User: How can a binder grip a patch of greasy, mostly loop-borne side chains while also suiting the charges around it? The target is Putative Peroxiredoxin 1 from Oxymonadida, and the binder is a nanobody.

Target sequence: MALIPQTPAPPVISKAVINGTIKDFDMQAIIKKGNYFVLVFYPADFTFVCPTELRAFSEKAEDFRKLNCELAMCSTDSEHVHWKWISTPKEQGGLGPMNIPVVADRSQKICRSYGILPDDGYALRATFIIDTKNIIRHVSVNDGSVGRSVEEVLRLVEAFQYCDKHGEVCPAGWKKGKKTMKPTQDGLKEFVTEDPK

Starting nanobody: QVQLQESGGGLVQAGGSLRLSCTYSGQGVRILSLGWFRQAPGKERETVATITVKTGYKQYADAVKGRFTISRDNAKDTVYLEMNSLKPEDTAVYYCASGSRSEDDDYSINWGQGTQVTVSS

Backbone model:
């Protein structure tokens, strides 16, 4: 069963592909520097669907960094498989370059400790938001039929940080800032709820 | 290795329909994902539609949403692309592709030879 909020995040210490090279990676070391962390699990390299989500998170890496929040992706593939996929151009079916670490969990220890590893050895599409005290603040797990929203993850990070700083509870749908977000998020929500099929 | 063979391409008038088929086979491999890609003259190859084998999750390029449907027949080891409301802009060579994993944890992307689709105005 996936871990629940208010529990410590298990260690994420492994090899990762960072800026196109295989390096050591330690999530808890990054958190100790005062960062929130978003850990994004995905099923497998060399699929054609996962790259769209991973690229979307990678494109927003700087937006997270402005919030003192770092990102990483993780699957049970090895660092060598990650490297091959990242090194394969998009037009050849590969992932292409990434702006965030892609963590290898070939031993499956990380995915098991987070409770998101089915018996087939492919991680669930799970997202964990982890605070500066290494405490899980949010968990989402998709069944794989709906892609994840990078914007919602960004919104939640801002909301948790605001509540941490001010000792307040953010109401539903809270966003930092005065302007309405583009109506696409609200429009999609209304469209889905108006068409219950 | 995974071997892929496309069929069903041809000439069709704008507004028409066409169904592409791709039979796939592979010994000692697990196919994780299948997809249709296309390449028009002078352009890079682009994703059209994809399907994840385990979950059946489908994804479409924006340009084809609502007009094209990917599907898979497990019993026949065949993936299909149903193309409706075709436009001249859909003219391209269409390729079937697989992402797969061998028993030795080796990963590969394999491509069919392609089939021409020409949409006349």
């Amino acid at each position: 069963m996936a871990l629940i909020p208010q529990t410590p995040a298990p260690p994420v210490i492994s090899k990762a592909v960072i800026n196109g090279t295989i390096k050591d990676f330690d999530m808890q070391a990054i958190i100790k520097k005062g960062n929130y962390f978003v850990l994004v699990f995905y099923p497998a390299d060399f699929t054609f669907v996962c790259p769209t989500e991973l690229r979307a998170f990678s494109e927003k890496a700087e937006d997270f960094r402005k919030l003192n929040c770092e990102l990483a992706m993780c699957s049970t593939d090895s660092e060598h498989v990650h490297w091959k996929w990242i090194s394969t151009p998009k037009e050849q079916g590969g992932l292409g370059p990434m702006n965030i670490p892609v963590v290898a969990d070939r031993s499956q220890k990380i995915c098991r400790s987070y409770g998101i590893l089915p018996d087939d050895g492919y991680a669930l599409r799970a997202t964990f938001i982890i605070d500066t005290k290494n405490i899980i603040r949010h968990v989402s797990v998709n069944d794989g039929s709906v892609g994840r929203s990078v914007e919602e993850v960004l919104r939640l990070v801002e909301a948790f940080q605001y509540c941490d700083k001010h000792g307040e509870v953010c109401p539903a749908g809270w966003k930092k800032g005065k302007k309405t977000m583009k109506p696409t998020q609200d429009g999609l929500k209304e469209f889905v709820t108006e068409d219950p099929k | 290795q995974v071997q892929l063979q496309e069929s069903g391409g041809g000439l069709v008038q704008a507004g028409g329909s066409l169904r592409l088929s791709c039979t796939y086979s592979g010994q000692g491999v697990r196919i994780l994902s299948l997809g249709w890609f296309r390449q028009a003259p002078g352009k890079e190859r682009e994703t059209v539609a994809t399907i994840t084998v385990k979950t059946g999750y489908k994804q479409y390029a924006d340009a084809v949403k609502g007009r094209f449907t990917i599907s898979r027949d497990n019993a026949k080891d065949t993936v299909y692309l149903e193309m409706n409301s075709l436009k001249p802009e859909d003219t391209a060579v269409y390729y079937c592709a697989s992402g797969s994993r061998s028993e030795d944890d080796d990963y590969s992307i394999n491509w069919g030879q392609g089939t021409q689709v020409t949409v006349s105005s």

Expert: It needs to shield nonpolar surface from water while leaving polar groups with partners. Every structure and binding outcome here comes from a predictive model, not from measurement. Numbering runs sequentially along each chain, without an antibody scheme.

User: What does Ala97→Phe + Ser98→Trp do to the starting nanobody?

Expert: It comes out far behind in the prediction. In CDR3, the third binding loop, Ala97 rests against target Phe48 and Ser98 grazes it. The variant has no reliable placement. Two large rings may overcrowd this spot, and the start remains the running best.

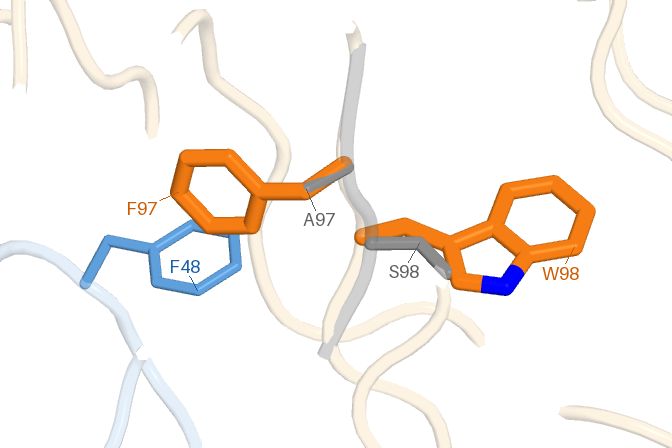
Ala97→Phe + Ser98→Trp overlaid on the earlier pose near target Phe48, with old side chains gray, new ones orange and the target blue. Dashes in these pictures mark polar contacts in a single prediction; the text follows the consensus of the predictions, so the two can differ.

User: And Gly35→Ala + Tyr107→His?

Expert: This design is expected to be a much stronger binder and becomes the running best. In CDR1, Ala35 presses against target Phe48, which glycine hardly reached, so its methyl may fill a gap. Like tyrosine, binder His107 contacts target Phe46 and Val81 and makes a backbone hydrogen bond with Lys84, but the bond to target Asp77 goes. Either replacement could drive the gain.

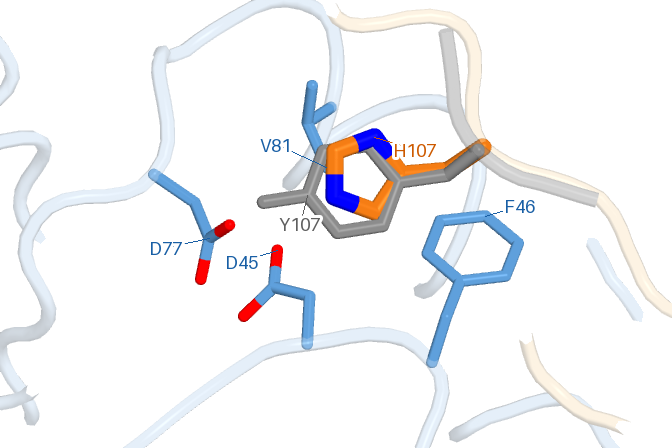
Tyr107→His beside target Phe46, Asp77 and Val81.

User: How does Ala97→Glu + Arg101→Trp fare?

Expert: It scores far below the running best. Binder Ala97 lay against target Phe48 and Arg101 skimmed target Tyr122, but the new contacts cannot be trusted. Burying a carboxylate beside a nonpolar ring is one plausible cost.

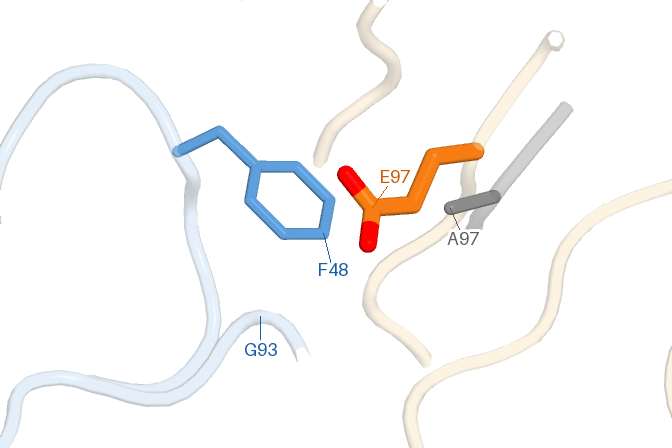
Ala97→Glu near target Phe48 and Gly93.

User: What about Arg30→Ile + Thr50→Val + Arg101→His?

Expert: The set is predicted to diminish binding. In CDR2, Val50 keeps threonine's contact with target Phe48 and adds Val49, while binder His101 stays marginal. Binder Leu32 gains contact with target Tyr122, but position 30 loses its hydrogen bond to that residue, and binder Ser33 loses its bond to the Phe48 backbone. Extra packing may not repay those losses.

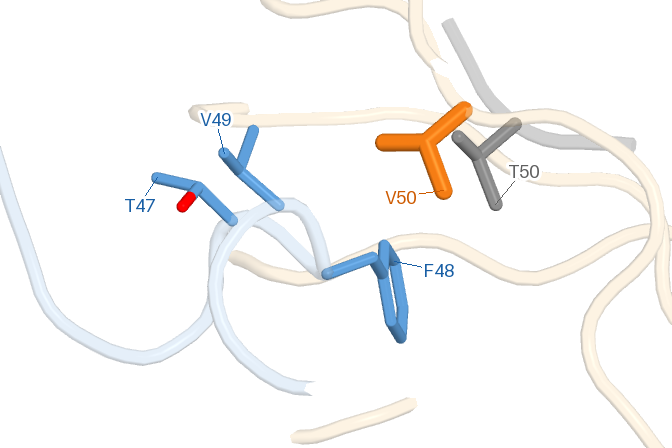
Thr50→Val with target Thr47, Phe48 and Val49.

User: And Leu34→Val + Gly99→Pro?

Expert: The pair is computed to be unfavorable. Binder position 34 still only brushes target Phe48, whereas Pro99 lies more closely than glycine against target Phe46, Thr47 and Phe48. Binder Arg101 gains a salt bridge to target Asp77, though Ser33 leaves target Thr47. These mostly richer contacts do not explain the decline.

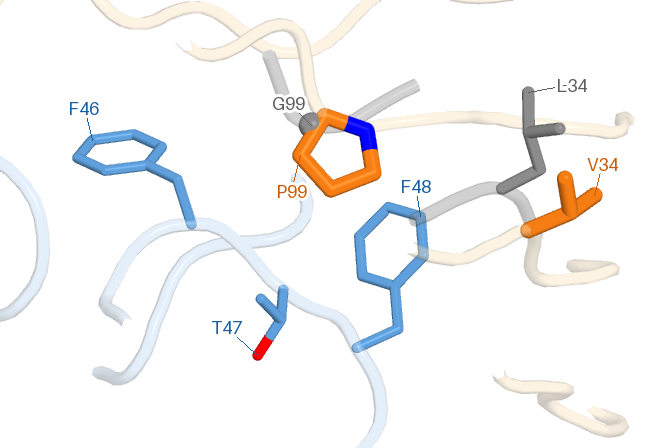
Gly99→Pro + Leu34→Val near target Phe46, Thr47 and Phe48.

User: What happens with Arg101→Ile + His107→Asp + Ser108→Tyr?

Expert: A much weaker binder is expected, with no dependable pose. Of these CDR3 residues, only His107 had substantial contacts, including target Phe46 and Val81. A short acid probably suits that nonpolar surface poorly, though its effect is not isolated.

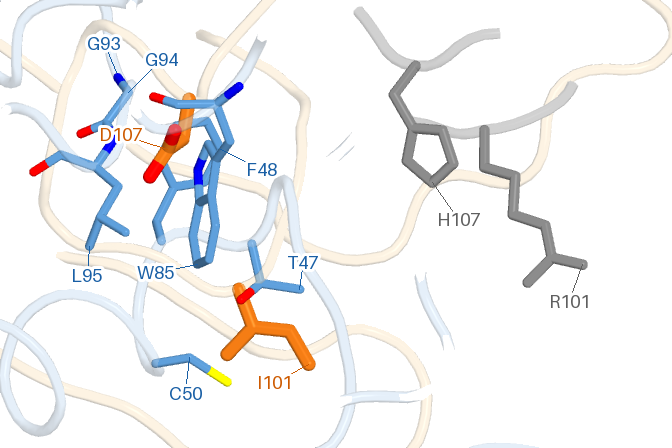
His107→Asp + Arg101→Ile laid onto the earlier pose, with target Thr47, Phe48 and Trp85.

User: How about Ser33→Asp + Ser98→Thr?

Expert: It comes out behind in the prediction. In CDR1, Asp33 keeps serine's contacts with target Thr47 and Phe48 and adds a hydrogen bond to the Val49 backbone, while binder Thr98 remains peripheral. Amid other shifts, binder Asp106 and His107 lose their links to target Lys84, which may outweigh the local gain.

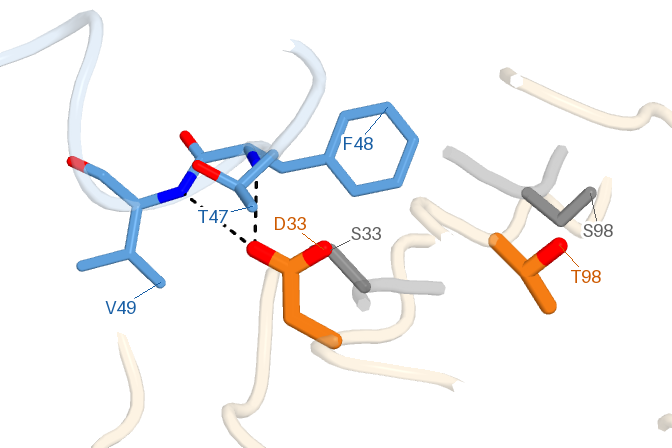
Ser33→Asp + Ser98→Thr beside target Thr47, Phe48 and Val49.

User: And Ser33→Ala + Tyr57→Phe + His107→Tyr?

Expert: This scores below the running best. In CDR2, Phe57 adds target Arg125 and Val146 to tyrosine's contacts, and binder Tyr107 recovers its bond to target Asp77. Binder Ala33 loses the hydrogen bond to target Phe48. That loss or the return to tyrosine could be responsible.

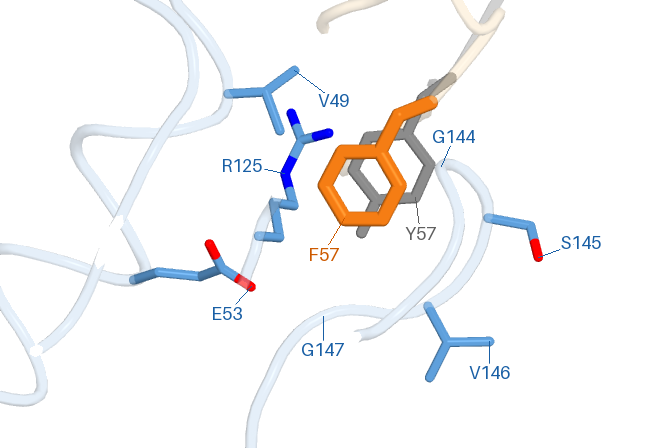
Tyr57→Phe among target Val49, Arg125 and Gly144 through Gly147.

User: What does Ala35→Gly + Arg101→Tyr + Ile109→Leu do?

Expert: It is predicted to diminish binding greatly, and the placement becomes uncertain. Binder Ala35 met target Phe48, while Ile109 in CDR3 spanned target Phe46, Phe48 and Gly93. Removing one methyl and moving a branch may spoil that fit, but position 101 could also matter.

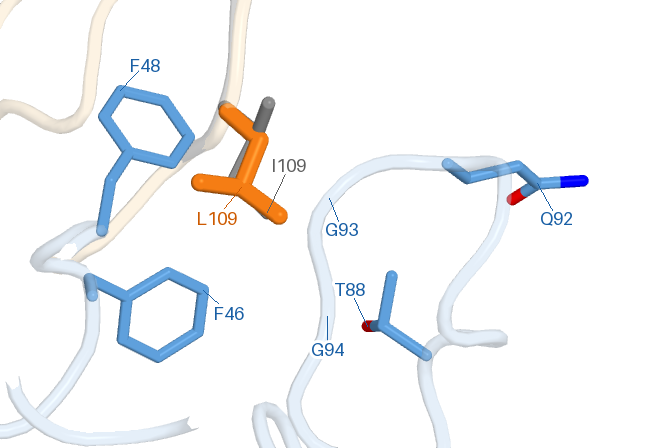
Ile109→Leu near target Phe46, Phe48 and Gly93.

User: And Leu32→Ile + Arg101→Tyr?

Expert: This design falls far behind in the prediction. Binder position 32 stays against target Thr47, and Tyr101 hydrogen-bonds to target Tyr122, which arginine only grazed. The contacts offer no explanation: a new hydrogen bond need not mean a better design.

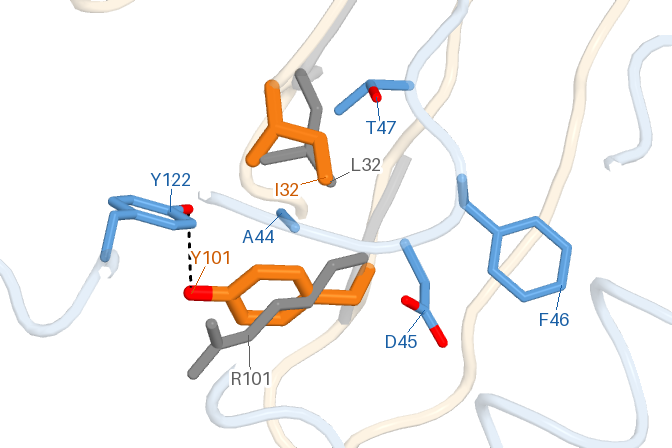
Leu32→Ile + Arg101→Tyr with target Phe46, Thr47 and Tyr122.

User: How does Lys54→Arg + Ser108→Asp compare?

Expert: It is predicted to boost binding, and both replacements carry forward. In CDR2, Arg54 keeps the salt bridge to target Asp120 and also leans on Tyr122, plausibly because its flat guanidinium group offers both charge and packing surface. Binder Asp108 only skims target Phe46 and Lys84. Binder Tyr57 and Trp111 gain hydrogen bonds to the backbones of target Ser145 and Gln92, respectively.

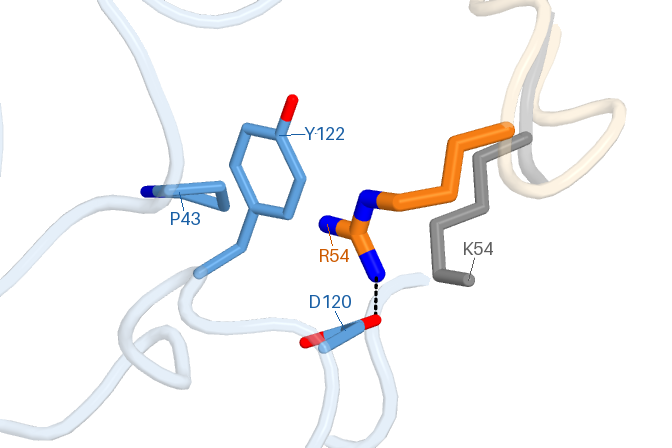
Lys54→Arg beside target Pro43, Asp120 and Tyr122.

User: What about Ala35→Gly + Asp105→Gly?

Expert: This is expected to be a weaker binder. Binder Gly35 scarcely reaches target Phe48, and Gly105 gives up a salt bridge to target Arg106. Both losses could contribute, as could glycine's extra flexibility.

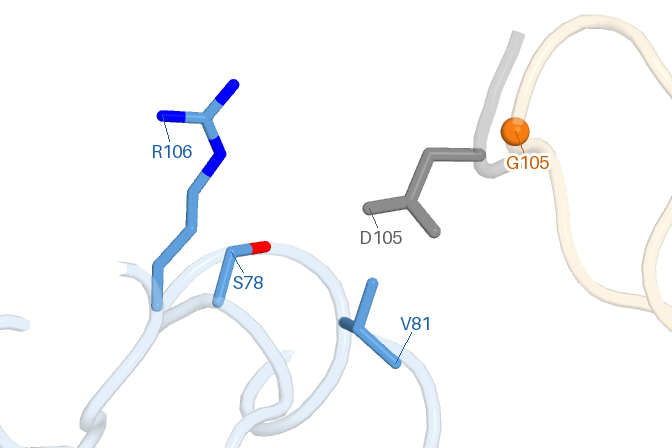
Asp105→Gly near target Ser78, Val81 and Arg106.

User: And Tyr57→Lys + Arg101→Lys + Asp105→Asn?

Expert: The combination is computed to be unfavorable. Binder Lys57 retains tyrosine's packing partners but brings positive charge near target Arg125. Binder Lys101 relieves a similar approach to target Arg106, yet neutral Asn105 loses the salt bridge there. The charge balance may be poorer overall.

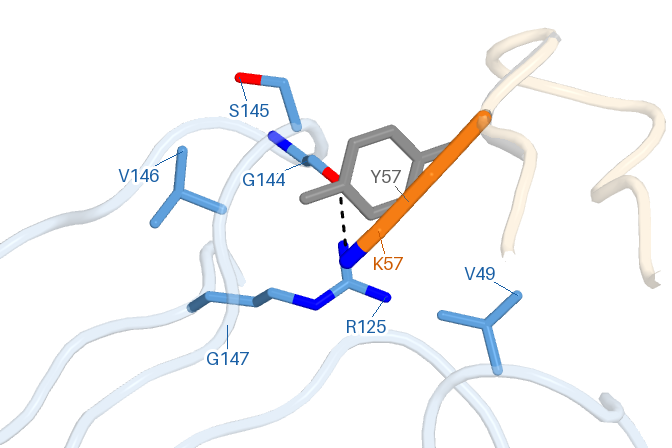
Tyr57→Lys with target Val49, Arg125, Gly144 and Ser145.

User: What comes of Ser33→Gly + Thr52→Glu + Arg101→Lys?

Expert: It comes out ahead in the prediction and becomes the running best. Binder Thr52 hardly met target Val49, whereas Glu52 lies against it and forms a salt bridge with target Arg125. Glutamate's nonpolar stem and charged tip seem suited to this boundary, though the credit cannot be divided. Binder Gly33 gives up serine's hydrogen bond, Lys101 just brushes target Tyr122, and binder Asp105 loses its salt bridge.

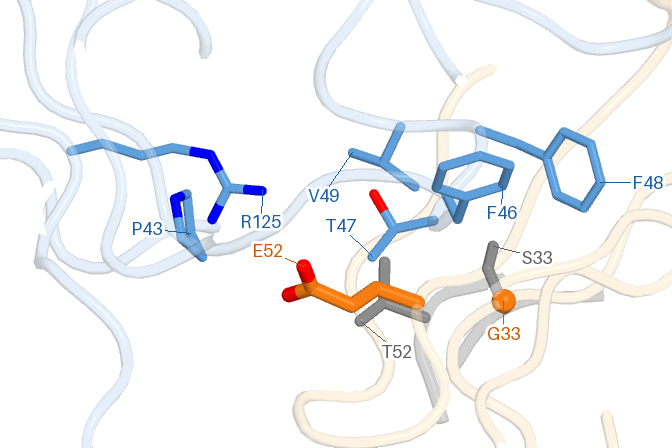
Ser33→Gly + Thr52→Glu near target Phe48, Val49 and Arg125.

User: And Gly33→Arg + Ser98→Asp?

Expert: This scores far below the running best and yields no credible pose. Both old residues sat lightly beside target Phe48, where there may be too little room or water for charged groups.

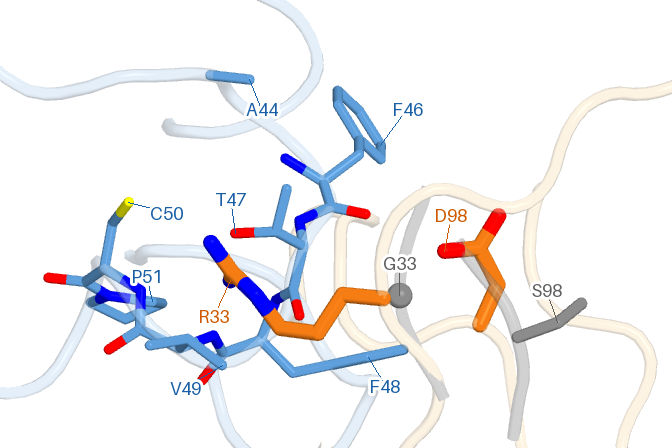
Gly33→Arg + Ser98→Asp overlaid on the earlier pose, with target Phe46, Thr47 and Phe48.

User: How about Ile51→Leu + Tyr57→Lys?

Expert: The prediction is about level, so the running best stands. Binder position 51 remains marginal. Binder Lys57 keeps contact with target Val49 and Gly144, shifts a hydrogen bond from the Gly147 backbone to Gly144, and sits near positive Arg125. The aromatic ring appears dispensable in this setting.

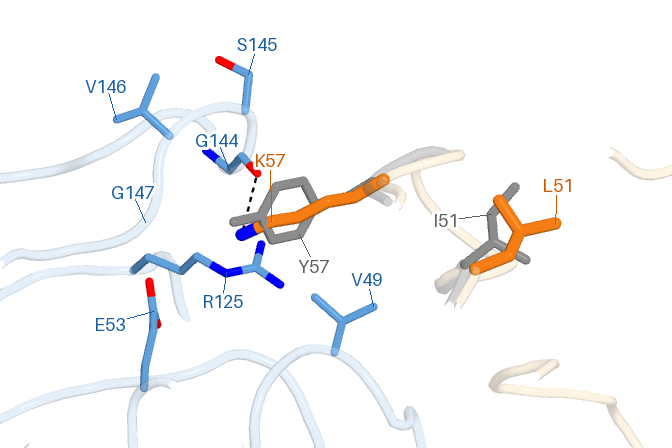
Tyr57→Lys + Ile51→Leu with target Val49, Arg125 and Gly144.

User: What does Gly33→His + Ile51→Phe + Lys101→Ile do?

Expert: It is computed to be strongly unfavorable. Binder His33 fills in against target Thr47, Phe48 and Val49 and hydrogen-bonds to the Phe48 backbone. However, binder Phe51 and Ile101 find no lasting partners, and Leu32 and Tyr57 lose target Phe46 and Val49, respectively. Added bulk may displace neighboring contacts.

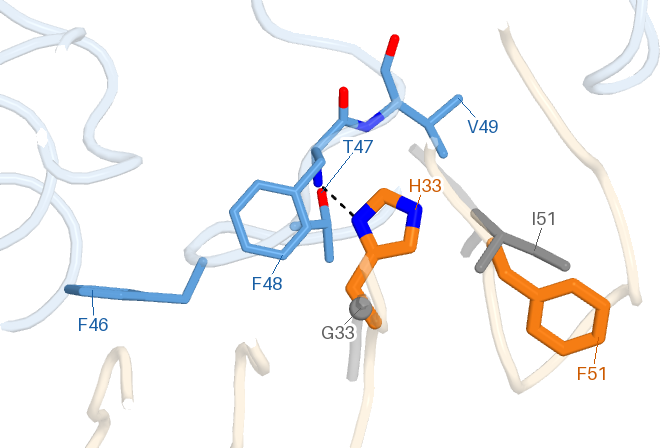
Gly33→His + Ile51→Phe near target Phe46 through Val49.

User: Which design is best overall, and what does this target want?

Expert: The best carries Ser33→Gly + Gly35→Ala + Thr52→Glu + Lys54→Arg + Arg101→Lys + Tyr107→His + Ser108→Asp, and is expected to be a much stronger binder than the start.

Its sequence: QVQLQESGGGLVQAGGSLRLSCTYSGQGVRILGLAWFRQAPGKERETVATIEVRTGYKQYADAVKGRFTISRDNAKDTVYLEMNSLKPEDTAVYYCASGSKSEDDDHDINWGQGTQVTVSS

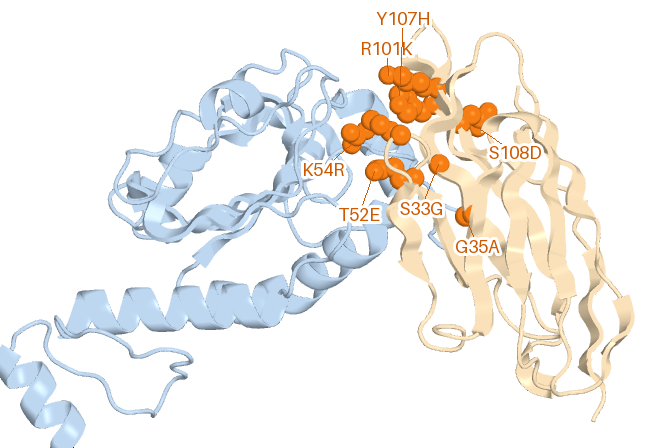
The final complex, with the target pale blue, the binder pale orange and side chains that differ from the start as orange spheres.

The predictions favor a snug, largely nonpolar enclosure for target Phe48, built from small Ala35 and Ala97 alongside Phe37, Thr50 and Ile109 on the binder. Binder Leu32, His107 and Ile109 cover target Phe46. At the rim, they favor complementary charges that also pack: binder Glu52 against target Arg125 and Val49, and binder Arg54 against target Asp120 and Tyr122. Binder Tyr57 and Gln59 also cover Val49, with lysine tolerated at 57 in one design.

The predictions disfavor designs with bulky or charged residues at binder positions 33, 97 and 98. Every design lacking arginine or lysine at 101 also falls behind, although that position's sparse contacts do not say why. Because replacements always come in groups, each of these preferences remains an inference.